The target was a toxin from Gammaproteobacteria, or possibly one domain of it. Its binding site was a largely helical surface bordered by a strand near the N-terminus, and the binder was a nanobody.

Target sequence: MSNYRLSPLAEEDLFKIISTTIESWGSAQAKVYAQTIDSALLKLAQYPDFGRERSDVYNGARSFPVEKHIVFYQVSDNGIDVARILHQRMDLSKHF

Starting nanobody: EVQLVESGGGVVQPGGSLRLSCAASGFTIRIGGMYWYRQAAGIERELIASIQILDPPEYVDSVKGRFTISRDNSENTMYLQMNSLRAEDTGLYYCAKSRRLLQLFRGVLPEDMGVWGQGTLVTVSS

Modelled complex:
């Protein structure tokens, strides 16, 4: 059964994304954005090789863009382990 | 690893109160949807309450006003406060975590859950 698991850092990333979206566009838009992220994570759990290989970030890393963010994850036995969800313009060296 | 453990069930008289706990390990309850189900003898599990990051708690009509779902992120524990208990509230109470980040209360199915607790028995009898 395919599923995704968020690391503690990815959970914090997601909490900040939701909070920022509420502040900028309200709770209705935050819910839509969260649903978009959730759907992308479920798809990646089903098709773990769908994201681009990113061994330049860390060994086994993959990335997949979702709206203004990039999901960084690795393949697991039952889907994916999500390492981070970072804004597309963030400096990766400061977060890995 | 990933577990949910319910506690707080027991025997209580009609009109009484109980507080159920659902302790989570291996994941945080802050982000994803968390649910309470109950199962009376001979009946399928019934969704009774949910708590999610973006929505206020939701309840099935039969418990609304009597039950309150809450969570304590620092203890990684969800609670169900049950007041004004009735004989029809008797059953096994399960907590569950959705496999999804967000899950609608209406139309959610047991198959949508990624983690289940073992259940705690609540008996309401005179």

Residues are numbered sequentially along each chain. All structures and outcomes here were predicted by computer, and none was tested experimentally.

At the start, the nanobody's CDR1 lay against the toxin's E11, E12 and F15. CDR2 covered the nonpolar patch around the toxin's I18 and reached K31, while CDR3 spanned its Y4, L14 and D38.

The first design combined T28->R, R30->D, I31->A and R99->Y and ranked about level with the start, which was retained. The pose shifted. Binder position 30 lost its salt bridge to the toxin's E12, but Y99 made a backbone hydrogen bond with the toxin's L6, and K97 paired with E11. Gains and losses may have cancelled.

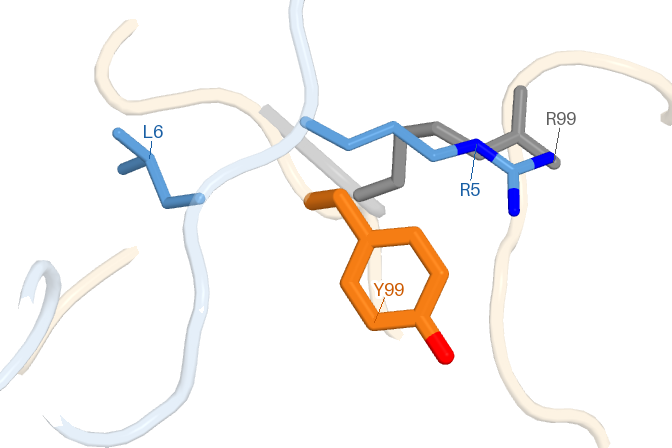
R99->Y beside the toxin's R5 and L6, with the old binder laid onto the new pose (old side chain gray, new orange, target blue). In every panel, a dashed line is a polar contact in that particular model; the text goes by what most predictions agree on, which may be fewer bonds.

With T28->S, I31->A, G32->L and L101->I, the nanobody was a better predicted binder, and all four were carried forward. S28 hydrogen-bonded to the toxin's E12, while A31, L32 and K97 gathered around its E11. I101 kept the backbone hydrogen bond to the toxin's Y4, lost the one to D38, and touched I37 instead of A34. Fuller coverage of the two glutamates may have helped.

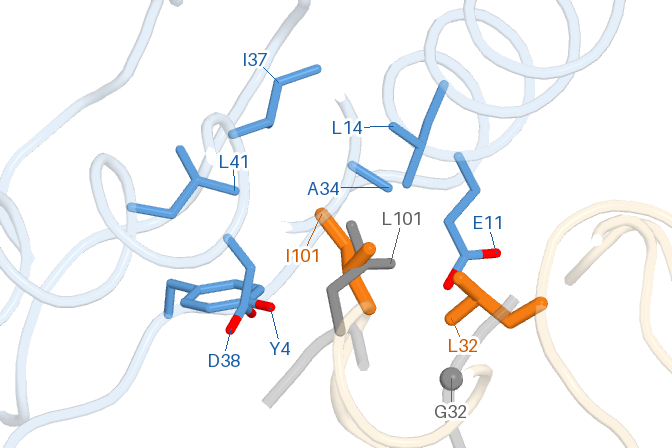
L101->I and G32->L among the toxin's Y4, E11, L14, I37 and D38.

G26->K, S28->F, R30->F and L102->P together ranked lower than the best design so far. The phenylalanines could supply neither the hydrogen bond nor the salt bridge to the toxin's E12, and proline gave up leucine's contact with its Q35.

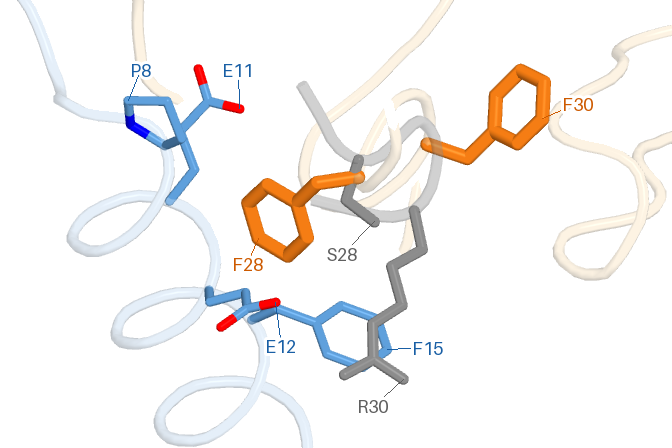
R30->F and S28->F near the toxin's P8, E11, E12 and F15.

A design bearing S28->N, A31->L, L54->I and F105->Y was a poorer predicted binder. N28 preserved the bond to the toxin's E12, and L31 and Y105 added contacts with its F15 and K31. However, I54 no longer reached the toxin's I22 and L32 left E11, losses that perhaps outweighed the additions.

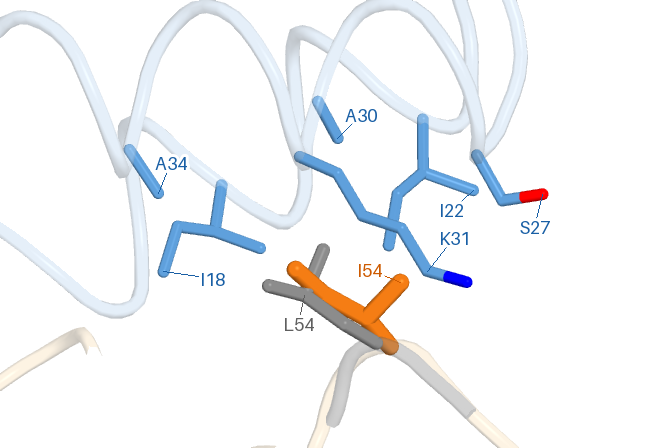
L54->I beside the toxin's I18, I22, A30 and K31.

The replacements S28->M, R100->F and I101->R lowered the ranking, and no reliable pose emerged. They removed the arginine paired with the toxin's D38 and put a charge where isoleucine had met its nonpolar L14 and I37. Either could have been costly.

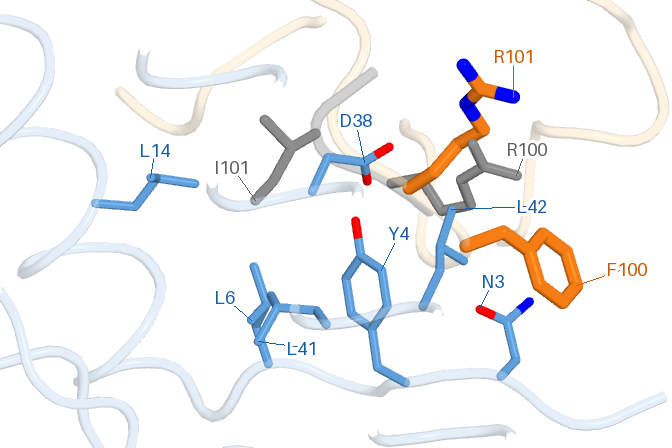
I101->R and R100->F laid onto the earlier pose, near the toxin's Y4, L14 and D38.

R30->N, Q52->N, D55->F and V108->P gave a poorer predicted binder. N30 still touched the toxin's F15, but neither it nor S28 bonded to E12. F55 lay against the toxin's K31 in place of a salt bridge, while binder positions 52 and 108 made no lasting contact.

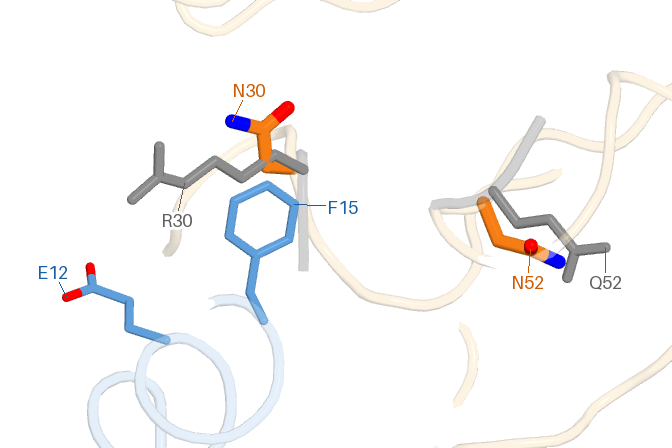
R30->N and Q52->N with the toxin's E12 and F15.

The design with A31->W, I53->Y, D55->E and F105->Y ranked far lower and could not be placed with confidence. The binder's A31 had rested on the toxin's E11, and I53 on its F15 and I18, so larger rings may have crowded this helix.

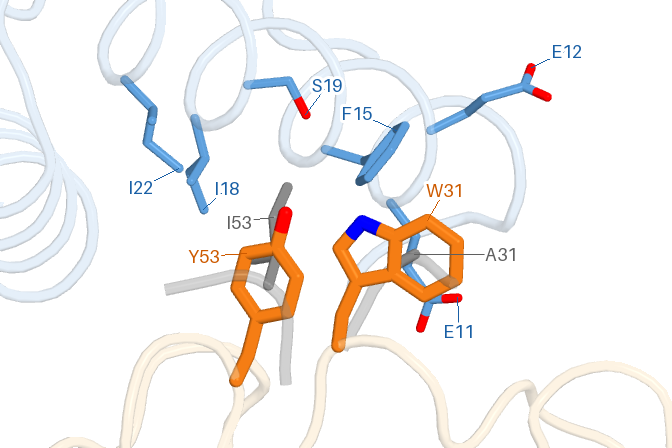
I53->Y and A31->W near the toxin's E11, F15 and I18.

D55->F, P57->I and Q103->V ranked higher, and this became the best design so far. F55 exchanged a salt bridge for packing against the toxin's K31, whose long aliphatic stem can support a ring. The binder's I53 reached the toxin's I22, although S28 lost its bond to E12. Neither I57 nor V103 steadily touched the target, and F55 had also appeared in a poorer design, so the source of the gain was uncertain.

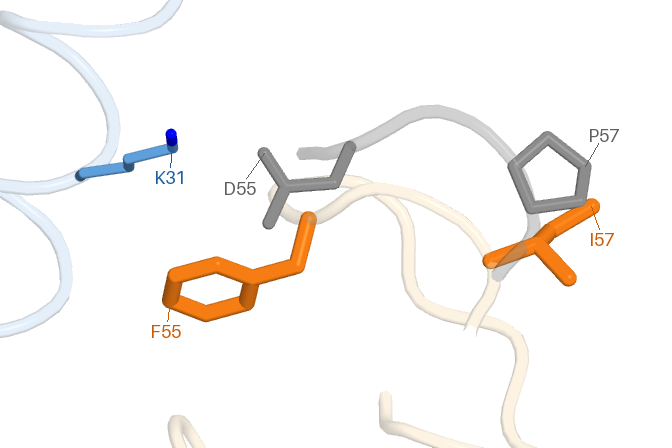
D55->F and P57->I with the toxin's K31.

Combining F27->L, L32->R, I53->F and L54->E left the ranking essentially unchanged, and the set was not kept. R32 formed a salt bridge with the toxin's E11 as K97 lost its own. E54 withdrew from the toxin's I18 and I22, as might be expected of a charge, and F55 moved onto them. Neighbours seemed to take over one another's roles.

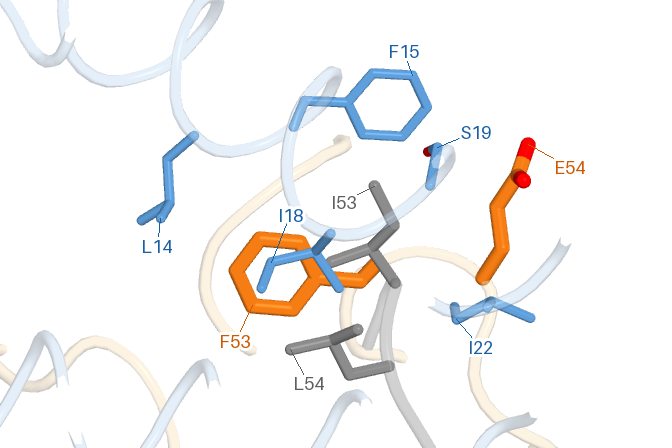
L54->E and I53->F near the toxin's L14, F15 and I18, with the old binder laid onto the new pose.

R30->K, L54->P, R99->E and R100->G made a far poorer predicted binder with no dependable pose. Glycine could not reproduce R100's salt bridge to the toxin's D38, and proline probably fitted badly where leucine had spanned its I18, I22, A30 and K31.

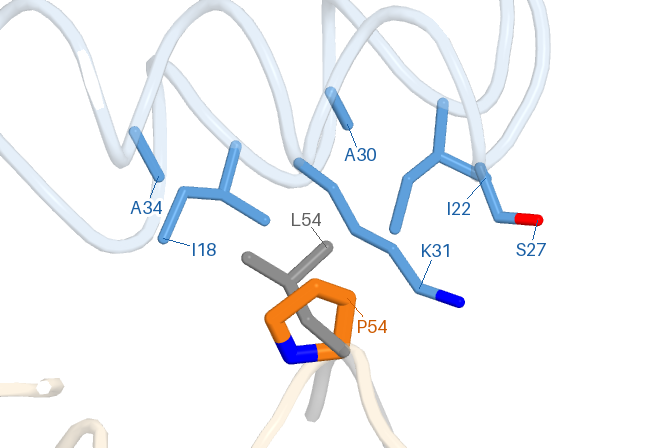
L54->P laid onto the earlier pose, beside the toxin's I18, I22, A30 and K31.

With S28->H, R30->Y, L54->W and R100->Y, the design ranked much lower, and its placement was uncertain. Tyrosines replaced the arginines that had paired with the toxin's E12 and D38, and tryptophan may have been too large for the patch around its I18.

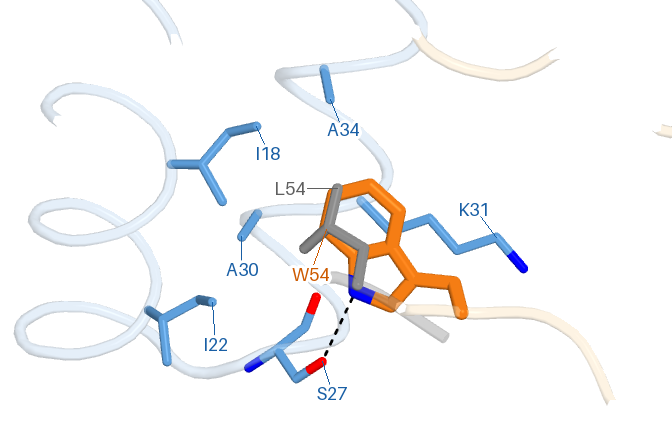
L54->W with the toxin's I18, I22, K31 and A34.

The CDR3 replacements R99->L, V108->P, L109->N and D112->N ranked lower. L99 gained a backbone hydrogen bond to the toxin's L6, and the other three had no steady contact before or after. The cost may have been indirect, since the binder's L32, I53 and L102 lost the toxin's L6, I22 and A34, respectively.

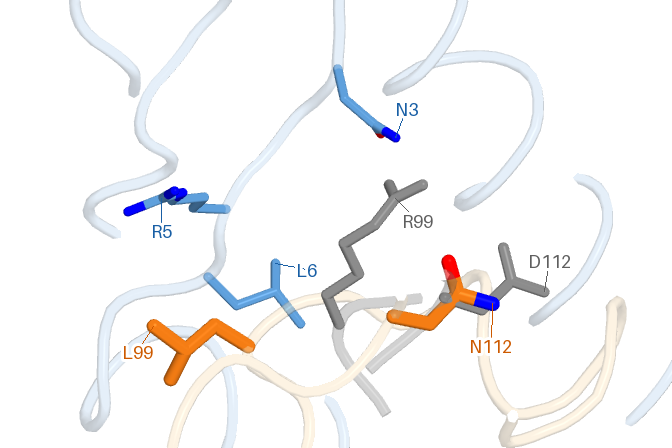
R99->L and D112->N with the toxin's N3, R5 and L6.

S28->T, R30->G, L32->G and I101->P yielded a much poorer predicted binder, without a trustworthy pose. The glycines removed side chains that had engaged the toxin's E11 and E12. Proline, which lacks an amide hydrogen and restricts the backbone, probably disrupted the bond to its Y4.

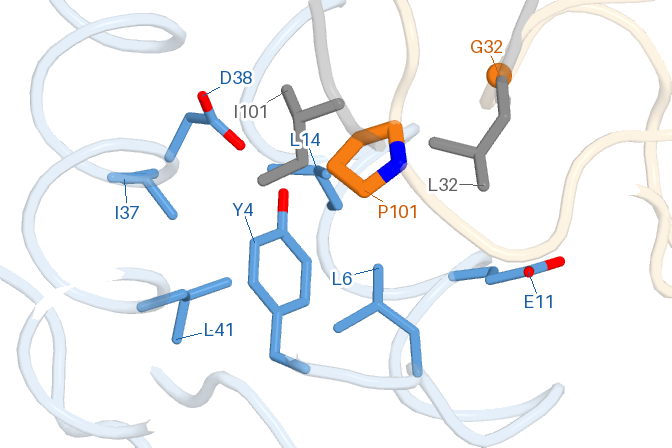
I101->P and L32->G near the toxin's Y4, E11, L14 and D38.

A design carrying L32->F, K97->N, R99->S and R100->E ranked far lower, and its position on the toxin was unresolved. It lacked the positive partners for the toxin's E11 and D38, and E100 would probably have been repelled by the latter.

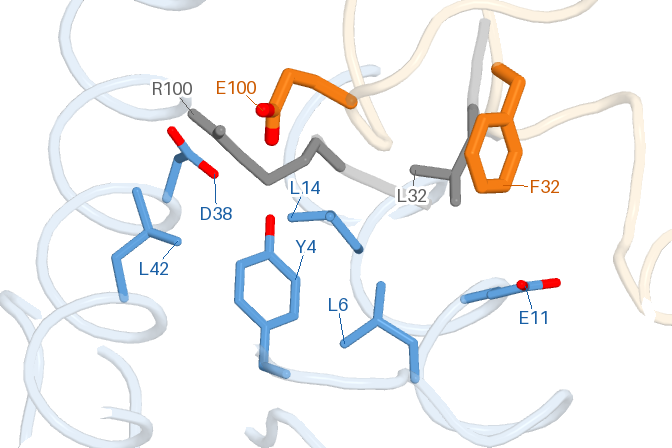
R100->E and L32->F near the toxin's Y4, E11 and D38.

F27->P, R30->K and I101->P produced a far poorer predicted binder. K30 touched the toxin's F15 but, despite its charge, did not pair with E12. P101 retained only the toxin's L14, losing the backbone bond to Y4 and the packing against Y4, A34, I37 and D38, which suggested that a central anchor had loosened.

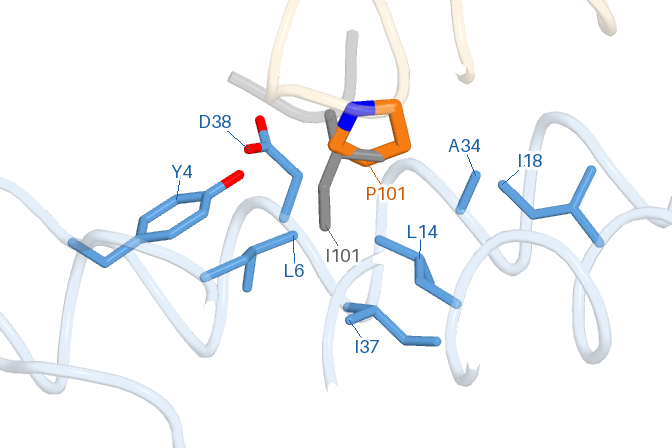
I101->P among the toxin's Y4, L14, A34, I37 and D38.

R99->L, L109->N, D112->N and G114->F gave a better predicted binder and were carried forward. L99 only grazed the toxin's Y4, and the others made no stable contact. The binder's S28 regained its bond to E12, L102 met the toxin's D38, and R100 left D38 and L42 to hydrogen-bond with N3. The earlier, poorer design sharing three of these replacements had V108->P instead of G114->F, so omitting the proline, adding the phenylalanine or both made the difference. The contacts did not show why.

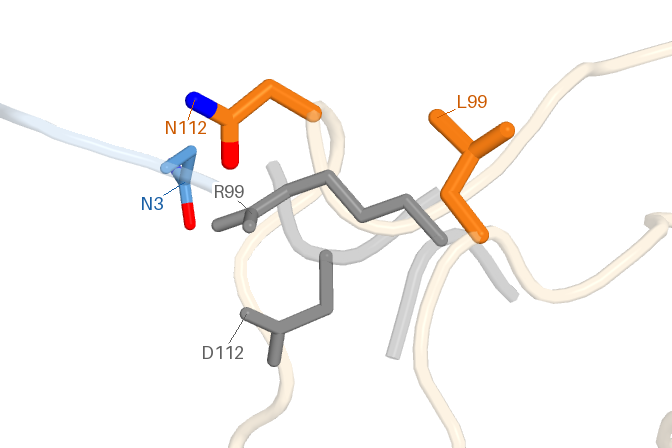
R99->L and D112->N with the toxin's N3.

R30->G, L32->G and F55->D ranked far below the best design so far and gave no credible pose. Aspartate at binder position 55 had been tolerated earlier, so stripping the CDR1 side chains from the toxin's E11, E12 and F15 seemed the likelier cause.

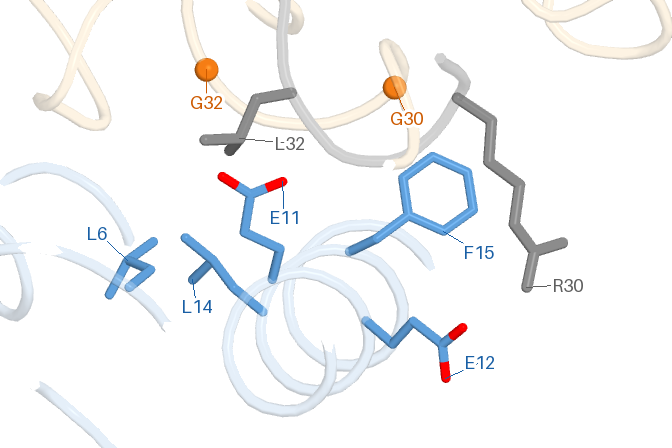
R30->G and L32->G near the toxin's E11, E12 and F15.

The design with G26->L, R30->W, I53->V and R100->W was a much poorer predicted binder and could not be reliably positioned. Bulky rings replaced the arginines bonded to the toxin's E12 and N3, while valine may have been too short to cover its F15, I18 and S19.

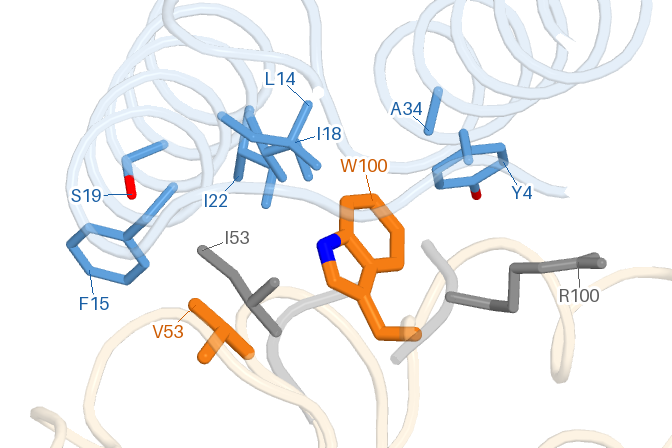
R100->W and I53->V laid onto the earlier pose, near the toxin's Y4, F15 and I18.

L54->F, K97->R and R100->H ranked far lower. Yet each position kept its partners on the toxin: F54 the patch around I18, R97 the salt bridge with E11, and H100 both N3 and Y4. The binder's S28 lost its bond to E12, but the contacts did not account for so large a fall.

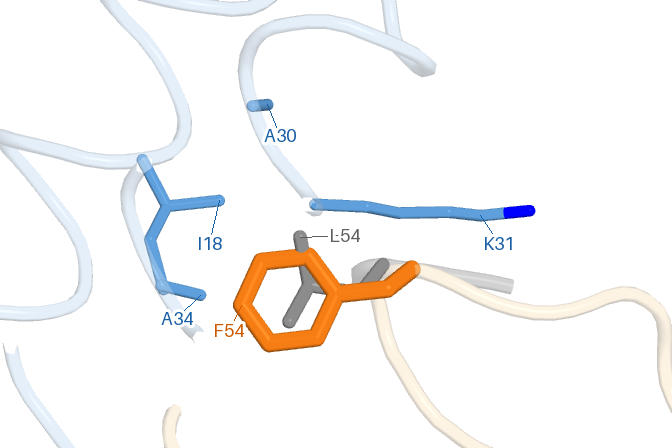
L54->F against the toxin's I18, A30, K31 and A34.

The best design overall carried T28->S, I31->A, G32->L, D55->F, P57->I, R99->L, L101->I, Q103->V, L109->N, D112->N and G114->F. It ranked far higher than the start, and its interface was predicted with moderate confidence.

Final nanobody: EVQLVESGGGVVQPGGSLRLSCAASGFSIRALGMYWYRQAAGIERELIASIQILFPIEYVDSVKGRFTISRDNSENTMYLQMNSLRAEDTGLYYCAKSLRILVLFRGVNPENMFVWGQGTLVTVSS

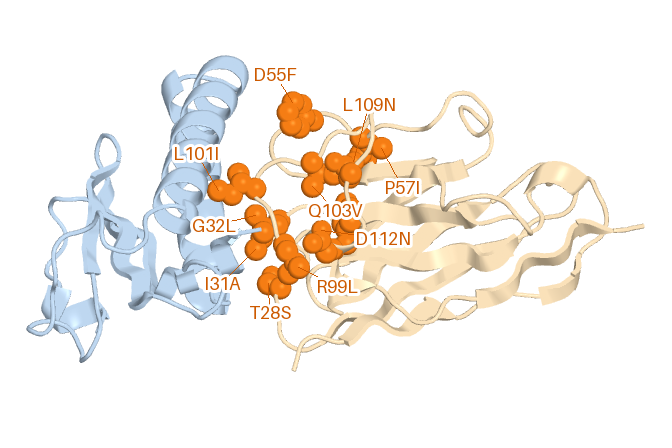
The final complex, with the toxin pale blue, the nanobody pale orange and side chains that differ from the start as orange spheres.

Because replacements always came in groups, the preferences of single positions remained inferences. In CDR1, the predictions favored a small hydrogen-bonding residue at 28 and arginine at 30 facing the toxin's E12, with A31 and L32 joining CDR3's K97 around its E11. In CDR2, they favored medium aliphatic side chains at 53 and 54 over the patch around the toxin's I18, and accepted phenylalanine at 55 against its K31. In CDR3, they favored arginine at 100 and isoleucine at 101, the latter bonded through its backbone to the toxin's Y4 and packed against L14, I37 and D38. The predictions went against designs with proline or arginine at binder position 101, a ring at 54, glycines at 30 and 32, or any tested replacement of R100, and against nearly all that gave up R30.